The starting design was an antibody Fv, a heavy and a light variable domain, set against a plasmid stabilization system protein from unclassified Candidatus Peregrinibacteria. The target sequence may represent just one domain of that protein. Every structure and binding effect described here was computed, and none was measured.

Target sequence: MDKIQKFLLKLNTANRITLLEALNDVKALNLEKYDIKQLQGFRSIFRLRKGKIRIIFRKDGDIGTLLDISYRKDAYRK

Starting design: VH: EVQLVESGGGLVQPGGSLRLSCAASEFTLSNAKMSWVRQAPGKGLEWVSVIYEFDVTKYADSVKGRFTISRDSSKNTLYLQMNSLRAEDTAVYYCARHGLGRGLGYWGQGTLVTVSS VL: DIQMTQPPSPLFASVGDRVTITCRASQSILKFLAWYQQKPGKAPKLLIYKASNLQSGVPSRFSGSGSETEFTLTISSLQPDDFATYYCQQYFSLPLTFGQGTKVEIK

Backbone model:
């Protein structure tokens, strides 16, 4: 909410749309157009990569739960 | 049940302005991804504009710079401000809600805009 | 922009027929395709999303298939309520684009 809004302020319009589409796709687990990797040591936590944007999420049955967003070089180590 | 009701359509001269409203019920509009879609008489469907969370917007090239999508959370209402109207803008205008990971799941009944001299 | 192409209208059919409507995208849209039904004077109604998923409340005689660039909507046994115009629509990328529609008319 505030974290997502603050992150959006750092992006140009095209990247804002890219982020918002990716967040929608994560929530619906529509992951086919993204570079997805499971985080090492976690069975249900994944990283989505689109350009410089990284989204960390957990699969909860048929829905995705957002855990974090960041730029690629600022992504969490795990 | 989700309901969307458009209003504000009518007859307007070329170069004129008109504001369409879309009143939403049974959901909170401020957190929804919403679009305007239009249909010229006897023609197919054309996407016009989208508004995302945090009021990030995008427009079809045919209306960019002339139309503005917005919303008022206190009234749970979506708007389309249409300026510098042209004959080719004549259409029924629908507001629609995007489903999560889906197409346009909920549509209003539409409001007719006629641009004619 | 991604162009969506549907076969020319009208498509004539009788009650009980198996009806197949095709839709082609000018480039891959994966499975980000929706089908809508529209009757005269009414708003479109979502039938199918993500190419093959049936929207809640839509009769099971409707089904969708396809991926990438080639998609079909099938009505397994046409009913009187199914005479309408059907639009495909991609939601892979902006601008959102629709096919021109396929009208199913009584033979």

Residues are numbered sequentially along each chain, without an antibody numbering scheme.

The heavy chain lay against a helical surface. In its CDR-H2 loop, Tyr52 rested on target Ile17, Leu20 and Glu21 and hydrogen-bonded to that glutamate, which also formed a salt bridge with heavy Lys33. Heavy Phe54 met target Ile4, Gln5 and Leu8, while heavy Leu100, in CDR-H3, covered target Asn24, Lys27 and Ala28. The light chain faced a polar target loop carrying Asn30, Glu32 and Lys33, which it engaged through its own Leu30, Phe32, Lys50 and Phe92.

## Candidate 1: light L30I and F32Q

With the CDR-L1 changes L30I and F32Q, computed binding went up. Light Ile30 lay against target Glu32 and Lys33, as leucine had. Light Gln32 kept the phenylalanine's contact with target Lys33 and added a hydrogen bond to target Asn30, although heavy Gly101 and light Lys50 lost theirs to that residue. An amide plausibly suited this polar loop better than a ring, but the changes were not tested separately. This candidate became the current lead.

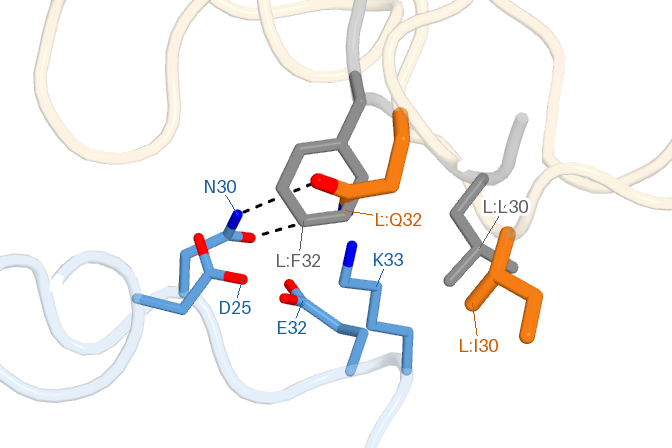
Light F32Q and L30I near target Asn30, Glu32 and Lys33, with old side chains in gray, new ones in orange and target residues in blue. These views use one predicted model apiece and draw its polar contacts as dashes; the description keeps to bonds found in a majority of the models.

## Candidate 2: heavy L100S and G101L, light I30L

Heavy L100S and G101L, combined with light I30L, were strongly disfavored by the calculation. No reliable binding arrangement emerged, so only the old contacts could be read. Serine may have been too small to replace heavy Leu100 against target Asn24, and leucine may have crowded the place where heavy Gly101 grazed target Asp25, Ala28 and Asn30. Light I30L merely restored the starting residue. The changes were dropped.

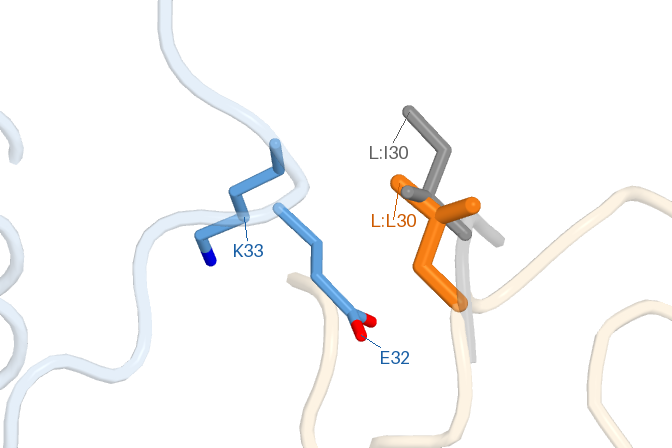
Light I30L beside target Glu32 and Lys33.

## Candidate 3: heavy Y52R and G101Y, light L94F

Computed binding fell sharply with heavy Y52R and G101Y plus light L94F, and the position of the Fv became uncertain. Arginine might in principle pair with target Glu21, but it replaced a ring that also covered the nonpolar target Ile17 and Leu20. Bulk was added at heavy Gly101 and at light Leu94, another neighbor of target Ile17, so no single cause could be identified.

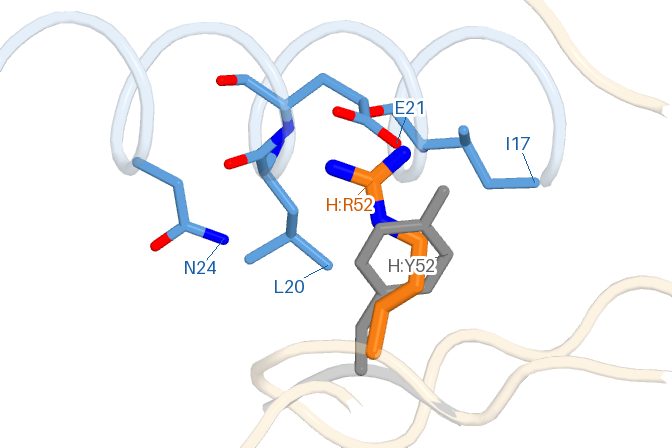
Heavy Y52R, laid onto the earlier design's pose, with target Ile17, Leu20, Glu21 and Asn24.

## Candidate 4: heavy E53G and L100H, light F92L

The candidate carrying heavy E53G and L100H with light F92L was predicted to bind much more weakly. It gave no dependable model of the complex. Previously, heavy Glu53 had only brushed the target, heavy Leu100 had leaned on target Asn24, and light Phe92 had held target Lys33 through packing and a backbone hydrogen bond. Disturbing both chains' contacts, while loosening CDR-H2 with a glycine, may have been too much at once.

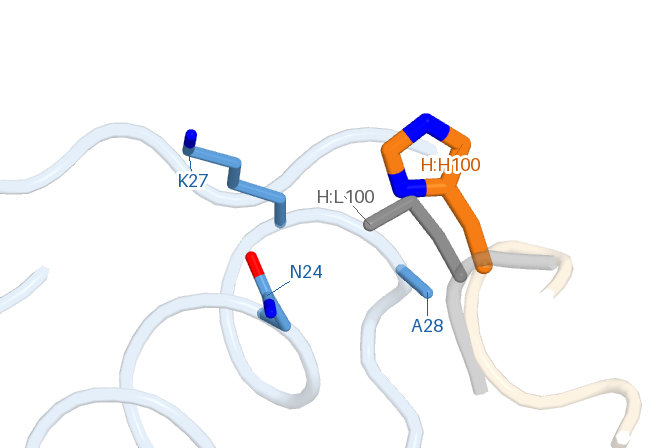
Heavy L100H, overlaid on the earlier design's pose, near target Asn24, Lys27 and Ala28.

## Candidate 5: heavy Y52G and G101S

Pairing heavy Y52G with G101S sent computed binding far down. Again the Fv could not be placed with confidence. Glycine removed the entire side chain that had spanned target Ile17, Leu20 and Glu21, a likely source of the loss. Serine at heavy position 101 was a smaller alteration, though its contribution was unknown.

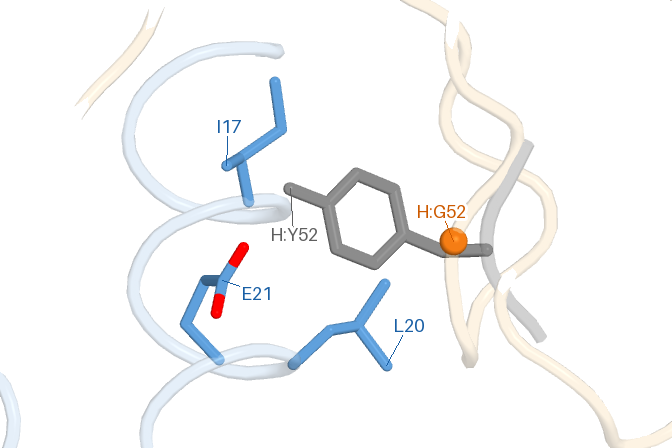
Heavy Y52G, placed on the earlier design's pose, opposite target Ile17, Leu20 and Glu21.

## Candidate 6: light I30K and L94H

The calculation disfavored light I30K with L94H. Light Lys30 still touched target Glu32, but formed no salt bridge and lost the isoleucine's contact with target Lys33, a residue of like charge. Light His94 exchanged packing on target Ile17 for a hydrogen bond to target Glu21. Light Lys31 and Gln32 also gained hydrogen bonds to target Glu32, yet the new polar contacts apparently did not repay the lost packing. Candidate 1 remained the current lead.

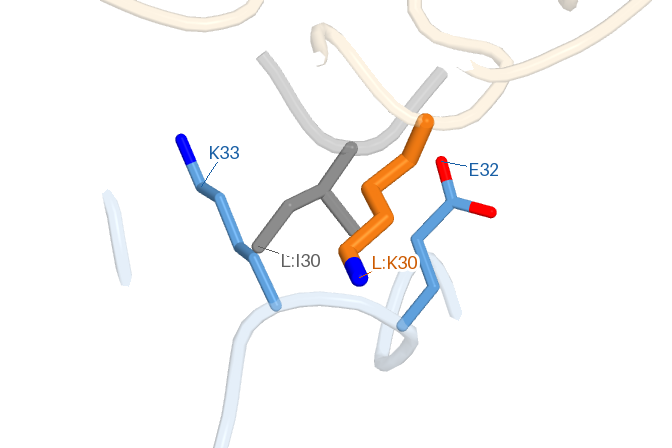
Light I30K next to target Glu32 and Lys33.

## Candidate 7: heavy Y52F

Heavy Y52F alone left computed binding about the same. Phenylalanine still covered target Ile17, Leu20 and Glu21, but had no hydroxyl to bond with the glutamate. The salt bridge from heavy Lys33 to target Glu21 also disappeared, while heavy Glu53 gained a hydrogen bond to target Asn24. This suggested that the ring mattered more than its hydroxyl. The current lead kept its tyrosine.

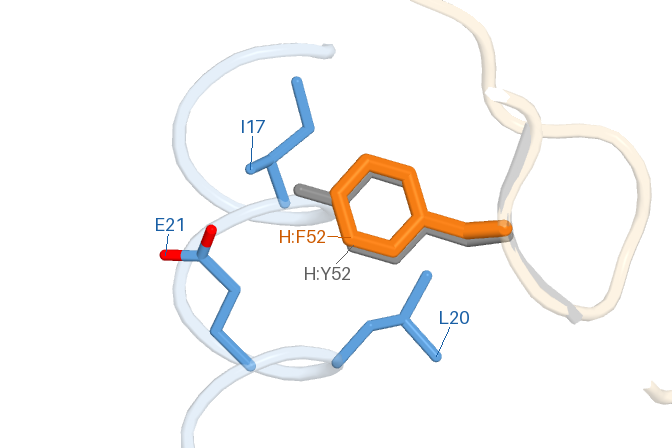
Heavy Y52F against target Ile17, Leu20 and Glu21.

## Candidate 8: heavy Y52R, V56Y and T57F

Three CDR-H2 changes, heavy Y52R, V56Y and T57F, were predicted to weaken binding greatly. No trustworthy pose was found. Heavy Val56 had fitted against target Arg16 and Leu20, and heavy Thr57 had skimmed target Thr13 and Ile17. Large rings there may have crowded the helix, just as the ring at heavy position 52 was lost.

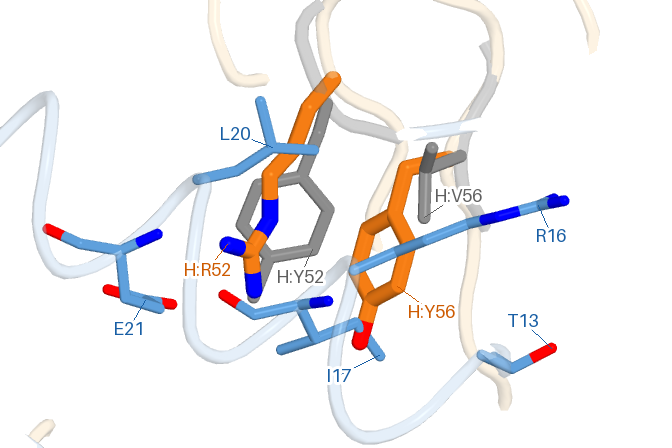
Heavy Y52R and V56Y, set on the earlier design's pose, with target Thr13, Arg16, Ile17, Leu20 and Glu21.

## Candidate 9: heavy Y52M

Computed binding went down with heavy Y52M. Methionine reached target Ile17 and Leu20 but, unlike tyrosine or phenylalanine, did not lie against target Glu21. Heavy Leu100 gained contact with target Ala28 and light Lys50 bonded to target Asn30, without making up the difference. A flexible nonpolar chain seemed an incomplete substitute for a broad, flat ring.

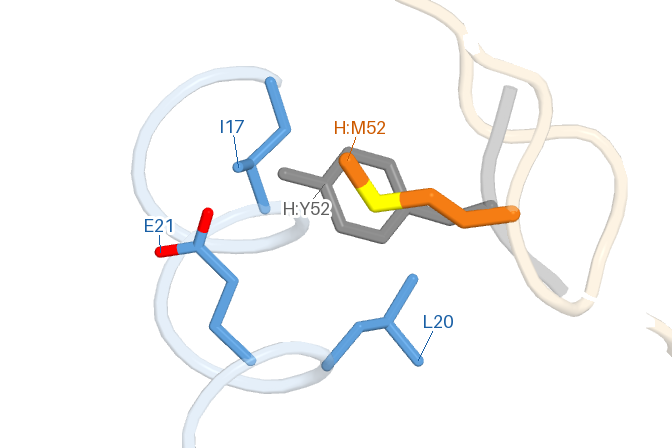
Heavy Y52M facing target Ile17, Leu20 and Glu21.

## Candidate 10: light I30Y, F92E and L94F

Light I30Y, F92E and L94F together made little difference to predicted binding. Light Tyr30 retained contact with target Lys33 but not Glu32. Light Glu92 stayed against target Lys33, trading a backbone hydrogen bond for a salt bridge, and light Phe94 extended from target Ile17 to Glu21. Elsewhere, heavy Phe54 left target Leu20 and touched Met1. Gains and losses may have cancelled, and the changes were not kept.

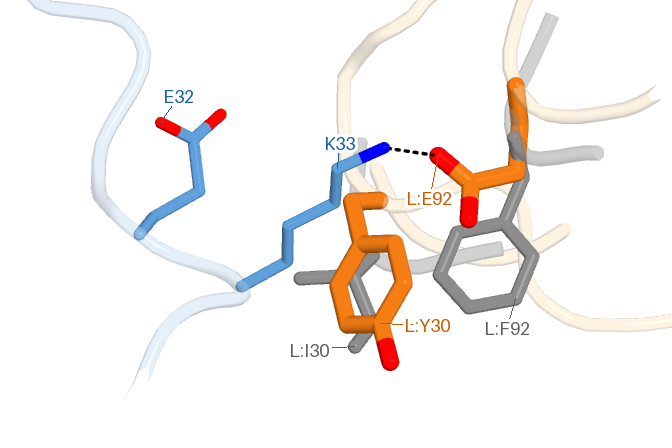
Light I30Y and F92E around target Glu32 and Lys33.

## Candidate 11: light I30Q and Q32T

With light I30Q and Q32T, the Fv was predicted to bind more weakly. Light Gln30 touched target Lys33 but no longer Glu32. Light Thr32 made no consistent contact, probably being too short to reach target Asn30 and Lys33 as glutamine had. Light Lys50 regained its bond to target Asn30, but heavy Phe54 slipped off target Leu20. Candidate 1 was still the current lead.

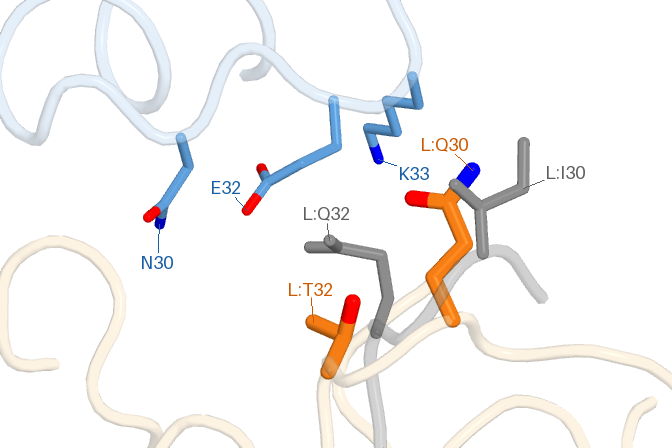
Light I30Q and Q32T near target Asn30, Glu32 and Lys33.

## Candidate 12: heavy F54Y

The single change heavy F54Y was favored by the calculation. Tyrosine covered the same target residues as phenylalanine, namely Ile4, Gln5, Leu8 and Leu20, and neighboring heavy Glu53 gained a hydrogen bond to target Asn24. That bond had also appeared in candidate 7 without a net gain, so the contacts did not fully explain the result. This candidate became the current lead.

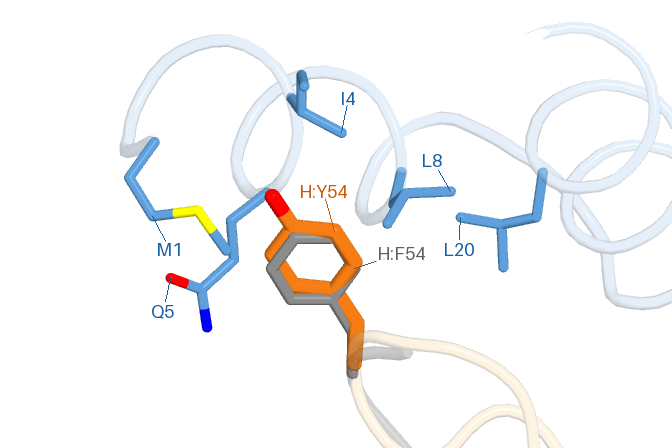
Heavy F54Y among target Met1, Ile4, Gln5, Leu8 and Leu20.

## Candidate 13: heavy K58A, light I30L and K31R

Adding heavy K58A with light I30L and K31R raised computed binding. Heavy Ala58 gave up most of the lysine's contact with target Ile17, and light Leu30 matched isoleucine against target Glu32 and Lys33. At light position 31, a salt bridge to target Glu32 gave way to a backbone hydrogen bond, and light Gln32 bonded to that glutamate too. A better seating on the target loop was possible, but similar bonds had not rescued candidate 6, and no change could be credited alone. All three were carried into the current lead.

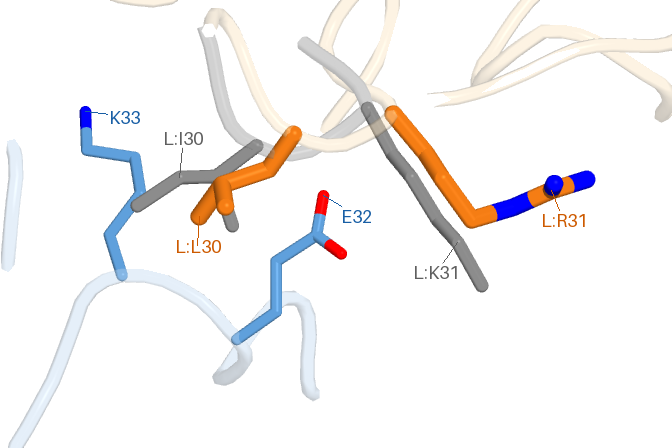
Light I30L and K31R alongside target Glu32 and Lys33.

## Candidate 14: heavy Y52L

Heavy Y52L brought a large drop in computed binding. Like methionine, leucine touched target Ile17 and Leu20 but missed Glu21. Heavy Lys33 also lost its salt bridge to that glutamate, and light Gln32 came off target Lys33, though heavy Leu100 reached target Ala28. Since phenylalanine had tolerated losing the same bridge, the missing ring was the likelier cause. The tyrosine stayed.

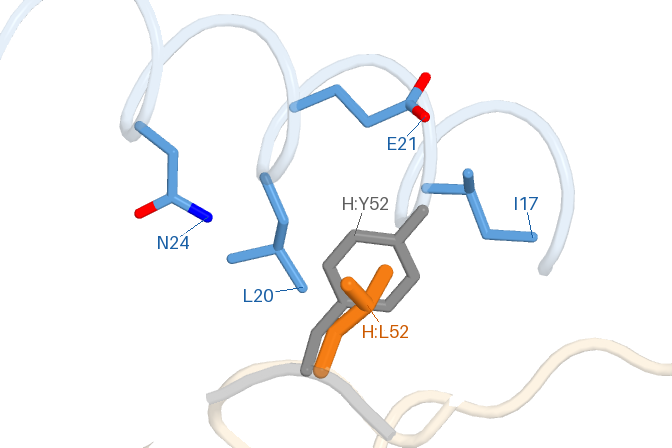
Heavy Y52L with target Ile17, Leu20, Glu21 and Asn24.

## Candidate 15: heavy K33Y and L100D, light L30N

Heavy K33Y and L100D with light L30N were heavily disfavored. Heavy Tyr33 abandoned the salt bridge to target Glu21, instead lying on target Leu20 and Asn24 and bonding to the Leu20 backbone. Heavy Asp100 exchanged packing on target Asn24 for a backbone hydrogen bond to target Asn30, and light Asn30 lost touch with target Glu32. Heavy Glu53 also lost its bond to target Asn24. Heavy Arg102 formed new salt bridges with target Glu21 and Asp25, but these apparently could not offset the losses, which included the packing of both leucines.

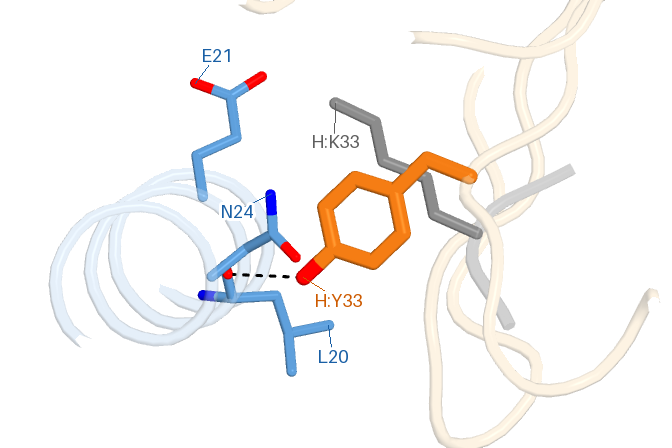
Heavy K33Y near target Leu20, Glu21 and Asn24.

## The resulting design and its interface

Candidate 13 was the best design overall and was predicted to bind far more tightly than the start.

Final design: VH: EVQLVESGGGLVQPGGSLRLSCAASEFTLSNAKMSWVRQAPGKGLEWVSVIYEYDVTAYADSVKGRFTISRDSSKNTLYLQMNSLRAEDTAVYYCARHGLGRGLGYWGQGTLVTVSS VL: DIQMTQPPSPLFASVGDRVTITCRASQSILRQLAWYQQKPGKAPKLLIYKASNLQSGVPSRFSGSGSETEFTLTISSLQPDDFATYYCQQYFSLPLTFGQGTKVEIK

It differed from the start by heavy F54Y and K58A and light K31R and F32Q, light position 30 having returned to leucine. In its confidently modelled interface, heavy Tyr54 also touched and hydrogen-bonded to target Asp2, a possible reason for the benefit of its hydroxyl.

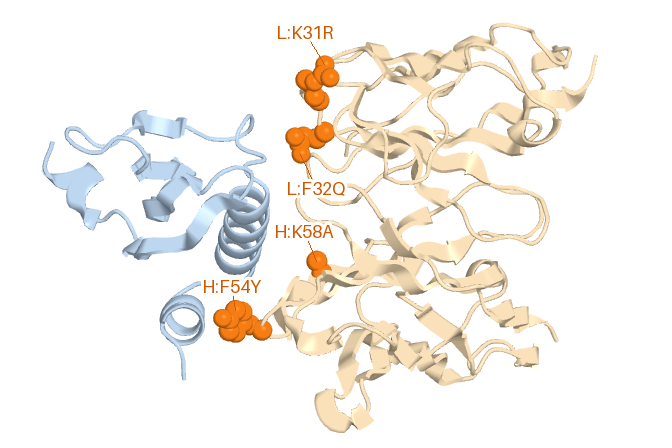
The whole final complex, with the target in pale blue, the binder in pale orange and side chains that differ from the start as orange spheres.

On the helical surface, the predictions favored aromatic rings. Heavy position 52 did best with tyrosine or phenylalanine across target Ile17, Leu20 and Glu21, and heavy position 54 preferred tyrosine to phenylalanine beside target Ile4, Gln5 and Leu8. The favored designs also kept heavy Lys33 by target Glu21, compact Val56 by target Leu20, Leu100 on target Asn24 and glycine at position 101, although these were only ever changed in combinations.

At the target's polar loop, the favored designs had leucine or isoleucine at light position 30, lysine or arginine at 31, and a glutamine at 32 long enough to reach target Asn30 and Lys33. Light Phe92 and Leu94 supplied further packing. The predictions argued most clearly against nonaromatic residues at heavy position 52, and more tentatively against added bulk at heavy positions 56, 57 and 101 or trading several nonpolar contacts for polar ones.